The target is a glutamine amidotransferase, or possibly one domain of it, from an unclassified Cenarchaeum. The site is a largely hydrophobic patch formed by its C-terminal helix and tail, the end of a helix near its N-terminus, and neighboring loops.

Target sequence: MILSVDNGSRYTDRLLDYLCTLNVNFETQQPPKVDTDKLHVYSSFILSGRRSNNNHTNRINSQIIHFAITHNRPLLGICYGAEMLALTMGGTIRRMQQPVYGDIQVQVTQNNPLCMHDISVFESHSYEISTIPPPLTSVGSSATCHNEIIRYGDTMVFGVQFHPEMSPDGLSLIEQFLVVEQF

Starting nanobody (VHH): QVQLVESGGGLVQAGGSLRLSCAASGRTSGILIMGWFRQAPGKERESVAAIDWGNGFTHYADSVKGRFTISRDNSKNTVYLQMNSLKPEDTAVYYCAALVRLSSRTFDLKKYWGQGTQVTVSS

Co-folded model of the target and the binder:
Amino acid sequence: MILSVDNGSRYTDRLLDYLCTLNVNFETQQPPKVDTDKLHVYSSFILSGRRSNNNHTNRINSQIIHFAITHNRPLLGICYGAEMLALTMGGTIRRMQQPVYGDIQVQVTQNNPLCMHDISVFESHSYEISTIPPPLTSVGSSATCHNEIIRYGDTMVFGVQFHPEMSPDGLSLIEQFLVVEQF
Amino acid sequence: QVQLVESGGGLVQAGGSLRLSCAASGRTSGILIMGWFRQAPGKERESVAAIDWGNGFTHYADSVKGRFTISRDNSKNTVYLQMNSLKPEDTAVYYCAALVRLSSRTFDLKKYWGQGTQVTVSS
């Protein structure tokens, strides 16, 4: 069963509607409701974007990321979720001089199981992932951000700065995550 | 319905090699991933290697990385596992698995299993 963590993204309804359309086995919880002692019941995790800064939310998402890495569970961090993956593993984020909003092209920069070709996706963010330490790597970039897709080692733990729920290529990326997660 | 038939198991001395094959038959057009799992006596079944049927991306368990190689022949719907530098701890029943999309119109996935083939590595 997938745990979809609702961090308050304005795009959450699109994500959840898509997962329902695919008839996958998932559960949605907001951070205050997440029981971090029972994460072992989930096979994989999806972390949404957010609307507002909240220390408790940051702490819960960081704990889920640590659990997924430690127990080799697939994880997809979306926007804020990708930034939390970077921060949790010792990276940094920075405020951009110009926010990104709208459709962008993301180029695959390293071969990986999630995204094998260049894609057109929707972005809405004011921060970018600025540094990532090994074993985090950038596997996708754009003209505005180097770290559009990040991966932890050889795992299925990924972060994407864009909102895949908001475009056809992004939805195909979510399907690929679900395919690999279910094998 | 998809059927998976493994072959190539047997007894081999440590440091030796074996090549496993798994042929898929039936309604194979929806195959997304094929791979190998293994189960030693008294242990849970574990992933060994997998290959994405469309794009060819491969994945290996840490314990076999560098020693085992997964490959495919899409024209025969067959996946192979080349096992080199075999160790006694590789002794297990090896199972072929396939993840299949049941319909082009829905996201319904099913994992199919072979009957298993015994691999025994003697010291």

The structures and effects described here are a model's predictions, and none was verified by experiment. Residues are numbered sequentially along each chain, without an antibody scheme.

At the start, the nanobody's Ile33, Phe37, Ala50, Ala97, Leu99 and Lys111 surrounded the target's last residue, Phe183. CDR3 lay against the target's helices, and CDR2 reached its loops. Each mutant was made from the best design so far and compared with it.

When p.Ile33Phe was introduced in CDR1, the predicted complex was weaker. The ring touched the same target residues as isoleucine had (Val179, Val180 and Phe183), while the binder's His59 gained a contact and its Leu109 lost one. The extra bulk may have nudged the interface out of place.

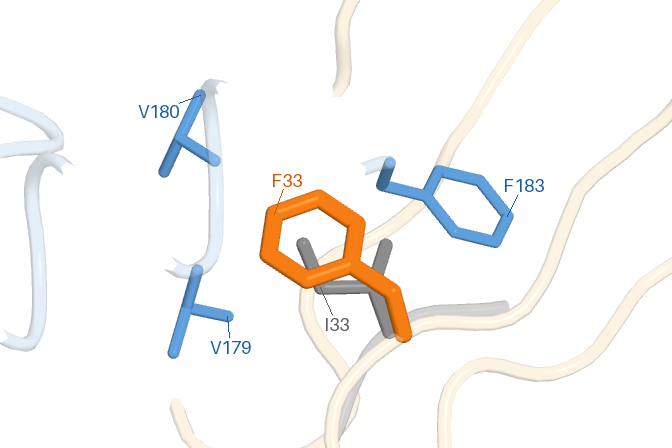
The p.Ile33Phe mutation, with the old side chain gray, the new one orange, and target Val179, Val180 and Phe183 blue. In every panel, a dashed line is a polar contact in that particular model; only those that persist from model to model count as bonds in the text.

The mutant combining p.Leu32Arg, p.Gly35Leu and p.Lys111Ile had far lower predicted affinity than the starting design. Leu32 had rested on target Val179, Gly35 had grazed target Phe183, and Lys111 had hydrogen-bonded to that residue's backbone. The model could not place this mutant reliably, so crowding around Phe183 is only a guess at the cause.

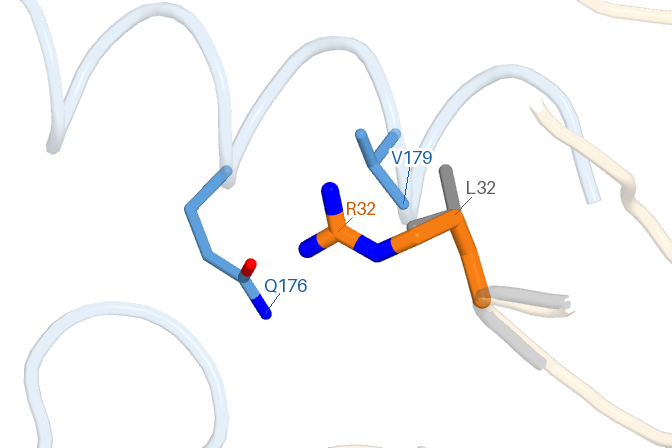
The p.Leu32Arg mutation, overlaid on the earlier design's pose near target Gln176 and Val179.

Introduced together, p.Ile33Met, p.Asn55Glu and p.Arg101Lys were a setback for modelled binding. Binder positions 33 and 55 kept their partners, but Lys101 did not preserve arginine's salt bridge to target Glu175. Hydrogen bonds from the binder's Asp52 and Lys111 also disappeared, and a new one from its Ser47 apparently did not compensate.

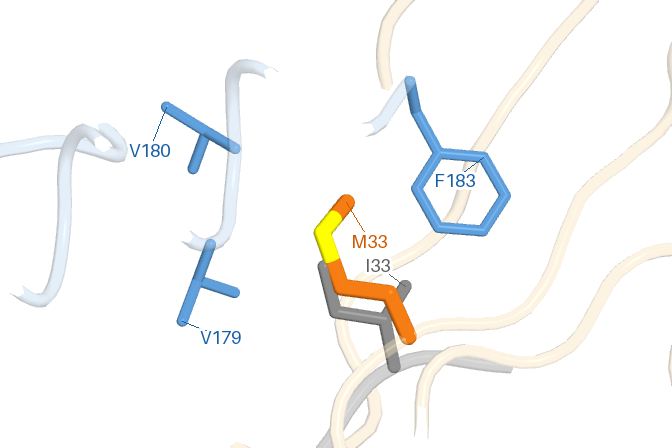
The p.Ile33Met mutation beside target Val179, Val180 and Phe183.

With p.Asn55Phe, p.Leu99Phe and p.Leu109Phe, the computed complex was much weaker. Asn55 had touched target Met116, and both CDR3 leucines had lain against target Val179 and Gln182. Three new rings may have been too much to accommodate, though no dependable structure emerged to show it.

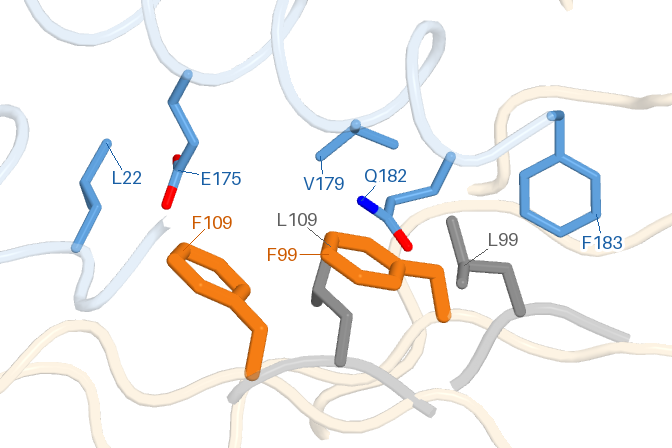
The p.Leu99Phe and p.Leu109Phe mutations near target Val179, Gln182 and Phe183.

Predicted affinity was also far lower for the mutant carrying p.Leu32Trp and p.His59Arg. Tryptophan kept leucine's contact with target Val179, while position 59 went from brushing target Asp154 to brushing Val180 and Phe183. A charge near those nonpolar residues could be costly, but such faint contacts do not explain so large a drop.

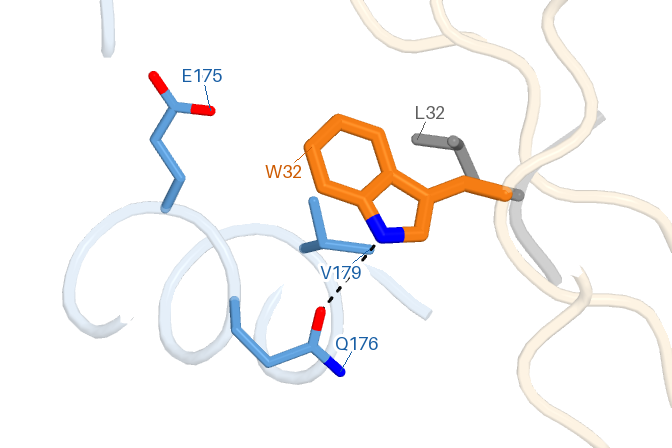
The p.Leu32Trp mutation beside target Glu175, Gln176 and Val179.

The combination of p.Leu32Ile, p.Phe57Leu and p.Leu109Ser was a major setback for predicted binding. Phe57 had covered the target loop of Asn111, Asn112 and Pro113, and both leucines had touched target Val179. Lost hydrophobic surface is a plausible cause, although the mutant's placement was too uncertain to tell.

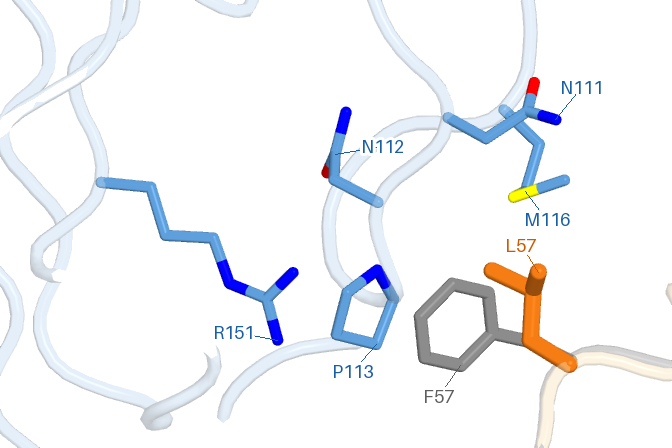
The p.Phe57Leu mutation by target Asn111, Asn112 and Pro113.

When p.Arg101His, p.Phe107Val and p.Leu109Pro went into CDR3, the modelled complex was far weaker, with no trustworthy binding geometry. These mutations replaced the salt-bridging arginine, shrank a ring that had spanned target Leu22, Val24, Glu175, Leu178 and Val179, and constrained the backbone with proline. Any of them could have contributed.

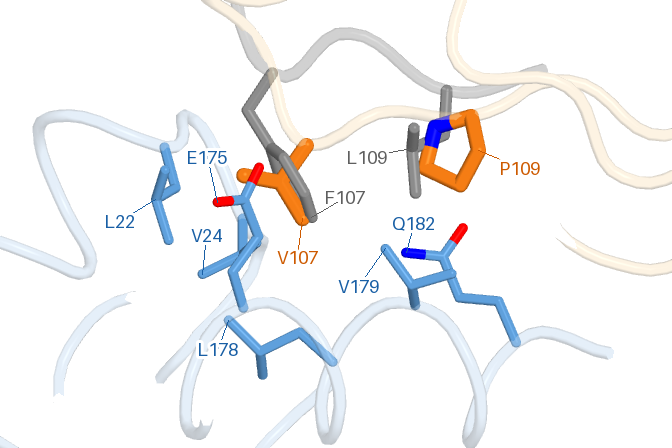
The p.Phe107Val and p.Leu109Pro mutations near target Leu22, Leu178 and Val179.

The mutant with p.Phe107His and p.Asp108Glu had lower computed affinity than the starting design. Histidine kept all of phenylalanine's partners, and its backbone added a hydrogen bond to that of target Leu22. Position 108 made no lasting contact either way. A more polar ring probably suited this greasy patch less well.

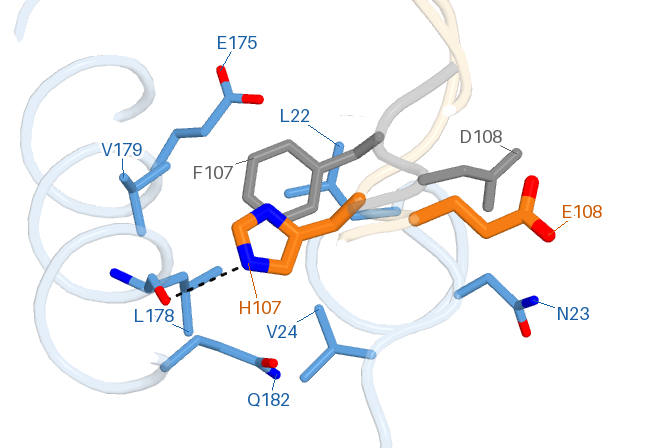
The p.Phe107His and p.Asp108Glu mutations near target Leu22, Val24 and Leu178.

Introduced alone, p.Ile33Met improved predicted binding and gave a new best design so far. Methionine touched target Val179 and Phe183, dropping isoleucine's contact with Val180, and the binder's His59 gained one with target Pro113. Its flexible chain may have fitted better than a branched or aromatic one. This suggests that the earlier triple mutant containing Met33 was held back by its other mutations.

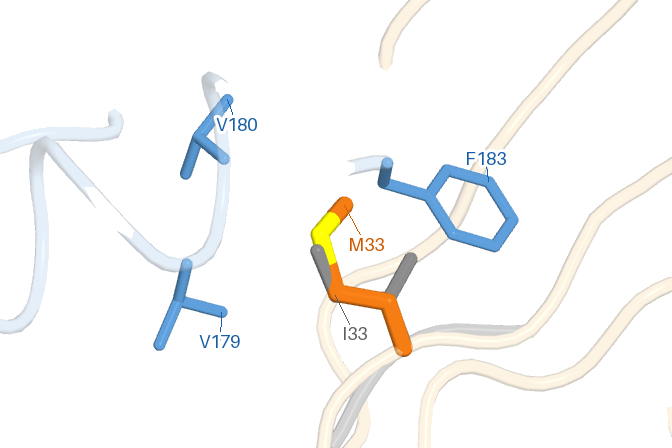
The p.Ile33Met mutation with target Val179, Val180 and Phe183.

When p.Phe107Asp was added to that design, the predicted complex was much weaker. Of the ring's partners on the target, only Leu22 remained, and the binder's His59 and Leu109 lost contacts too. Aspartate is short and costly to bury, and target Glu175 may also have repelled it.

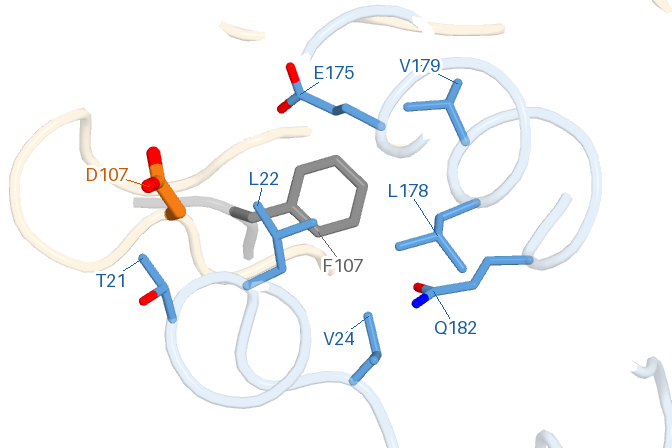
The p.Phe107Asp mutation near target Leu22, Val24, Glu175 and Leu178.

The p.Lys111Val mutant's modelled affinity was far below that of the best design so far. Valine still touched target Phe183 but lost lysine's hydrogen bond to its backbone, and the binder's His59 and Leu109 again lost contacts. The long, charged lysine probably helped pin the end of the target chain.

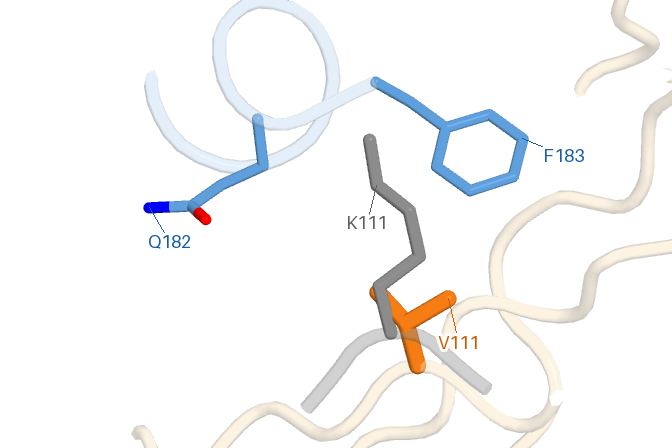
The p.Lys111Val mutation beside target Gln182 and Phe183.

Together, p.Asp52Gln, p.Gly54Glu and p.Lys110Glu were an improvement for computed binding, and all three were kept. Asp52 had hydrogen-bonded to target Gln176, whereas the longer Gln52 lay against target Pro113 and bonded to its backbone. Positions 54 and 110 had no stable contacts before or after. Glutamine offers the most visible explanation, but it was never tested alone.

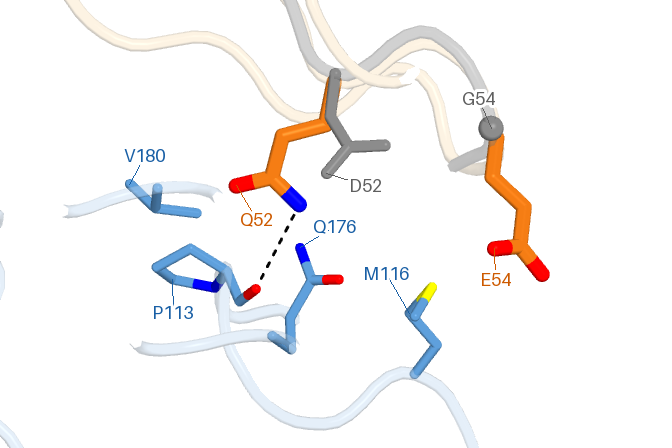
The p.Asp52Gln and p.Gly54Glu mutations near target Pro113, Met116 and Gln176.

With p.Glu54Trp and p.His59Trp in CDR2, the predicted complex was far weaker. Trp54 made new contacts with target Met116 and Gln176, and Trp59 reached target Val180 while keeping Pro113. The added contacts do not explain the loss, though two large rings may have strained the loop's fit.

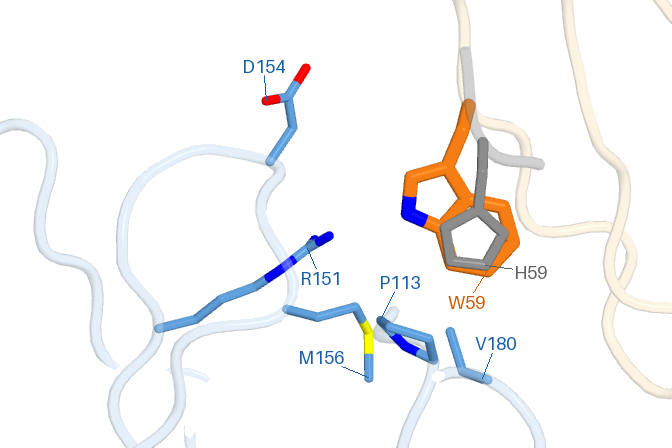
The p.His59Trp mutation near target Pro113, Met156 and Val180.

The mutant carrying p.Gln52Met, p.Glu54Lys and p.His59Arg had lower expected affinity than the best design so far. Met52 touched target Pro113 and Val180 but gave up glutamine's hydrogen bond. Arg59 left Pro113 for target Met156 and Val180, and Lys54 found no regular partner. The missing bond or a charge on nonpolar surface could have been responsible.

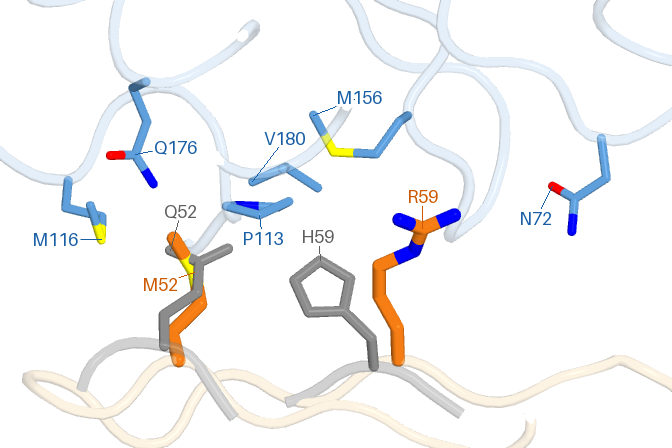
The p.Gln52Met and p.His59Arg mutations near target Pro113, Met156 and Val180.

On its own, p.Leu109Ile was a setback for predicted binding. Leucine had rested on target Val179, while isoleucine met Gln182 instead. Moving the branch closer to the backbone seemingly traded a hydrophobic partner for a less suitable polar one.

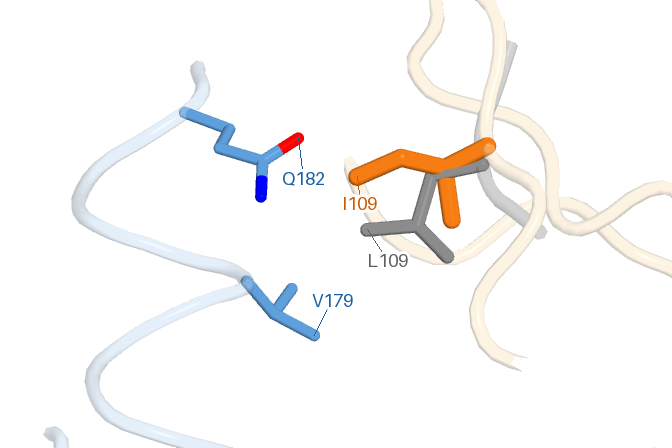
The p.Leu109Ile mutation beside target Val179 and Gln182.

When p.Gly35Ser, p.Phe107Tyr and p.Leu109Met were introduced, the modelled complex was much weaker. Tyr107 and Met109 both left the target's C-terminal helix, with tyrosine touching only Thr21 and Leu22, and methionine only Leu22. Ser35 pressed on target Phe183, which lost its contacts with the binder's Ala97 and Leu99 and its hydrogen bond with Lys111. Despite gains elsewhere, CDR3 appeared to have slipped.

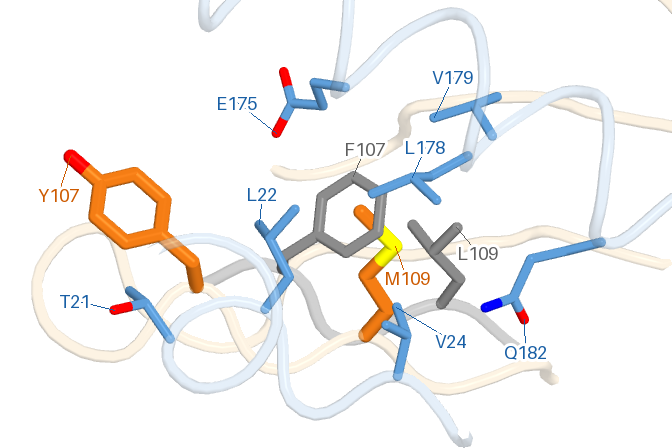
The p.Phe107Tyr and p.Leu109Met mutations near target Thr21, Leu22 and Val179.

The mutant with p.Asn55Asp and p.Thr58Pro had higher predicted affinity than the best design so far, and both mutations were kept. Asp55 stayed on target Met116, and position 58 had no persistent contact in either form. The binder's Gln52, however, gained a hydrogen bond to target Gln176. Proline may have steadied CDR2, but its effect cannot be separated from aspartate's.

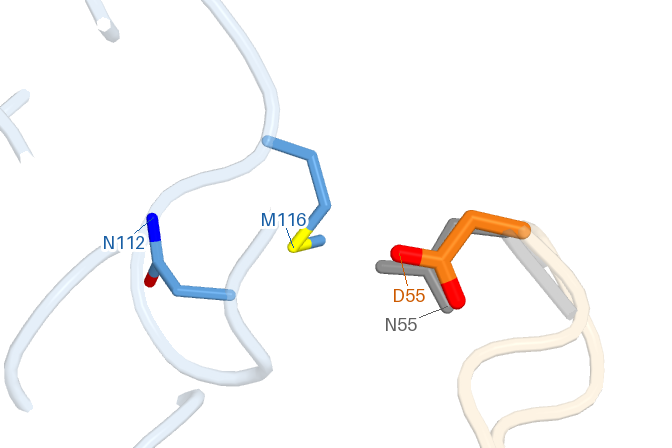
The p.Asn55Asp mutation beside target Asn112 and Met116.

That mutant was the best overall, with a confidently modelled interface and far better predicted binding than the start. It carried p.Ile33Met, p.Asp52Gln, p.Gly54Glu, p.Asn55Asp, p.Thr58Pro and p.Lys110Glu.

Final sequence: QVQLVESGGGLVQAGGSLRLSCAASGRTSGILMMGWFRQAPGKERESVAAIQWEDGFPHYADSVKGRFTISRDNSKNTVYLQMNSLKPEDTAVYYCAALVRLSSRTFDLEKYWGQGTQVTVSS

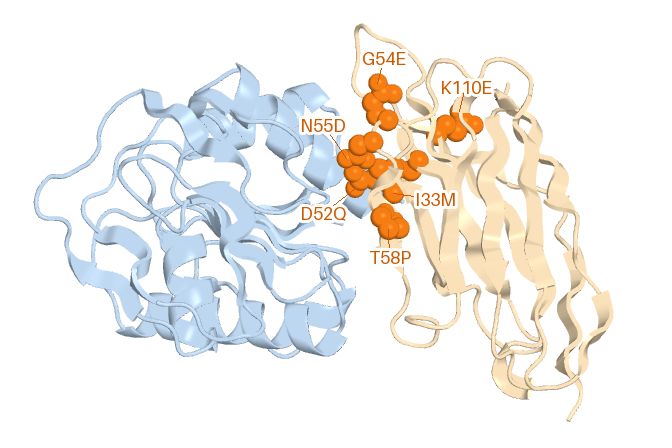
The final complex, with the target pale blue, the binder pale orange, and side chains that differ from the start as orange spheres.

The predictions favor a binder that wraps the target's Val179 and Phe183 in closely fitted nonpolar side chains. Here these were Leu32, a flexible Met33, Phe37, Ala50, Ala97, Leu99 and Leu109, with Lys111 holding the backbone of target Phe183. In CDR3, they also favor phenylalanine at 107 to span the two helices and, less certainly, arginine at 101 to pair with target Glu175. In CDR2, the preferred design had Phe57 and His59 against target Pro113, and Gln52 hydrogen-bonding to both that loop and the C-terminal helix.

The clearest things to avoid, judging by the predictions for single mutations, are phenylalanine at binder position 33, aspartate at 107, isoleucine at 109 and valine at 111. The combined mutants add more tentative warnings against polar rings at 107, anything larger than glycine at 35, and arginine or tryptophan at 59. No mutant that added an aromatic ring improved predicted binding, which suggests that fit matters more than bulk at this site.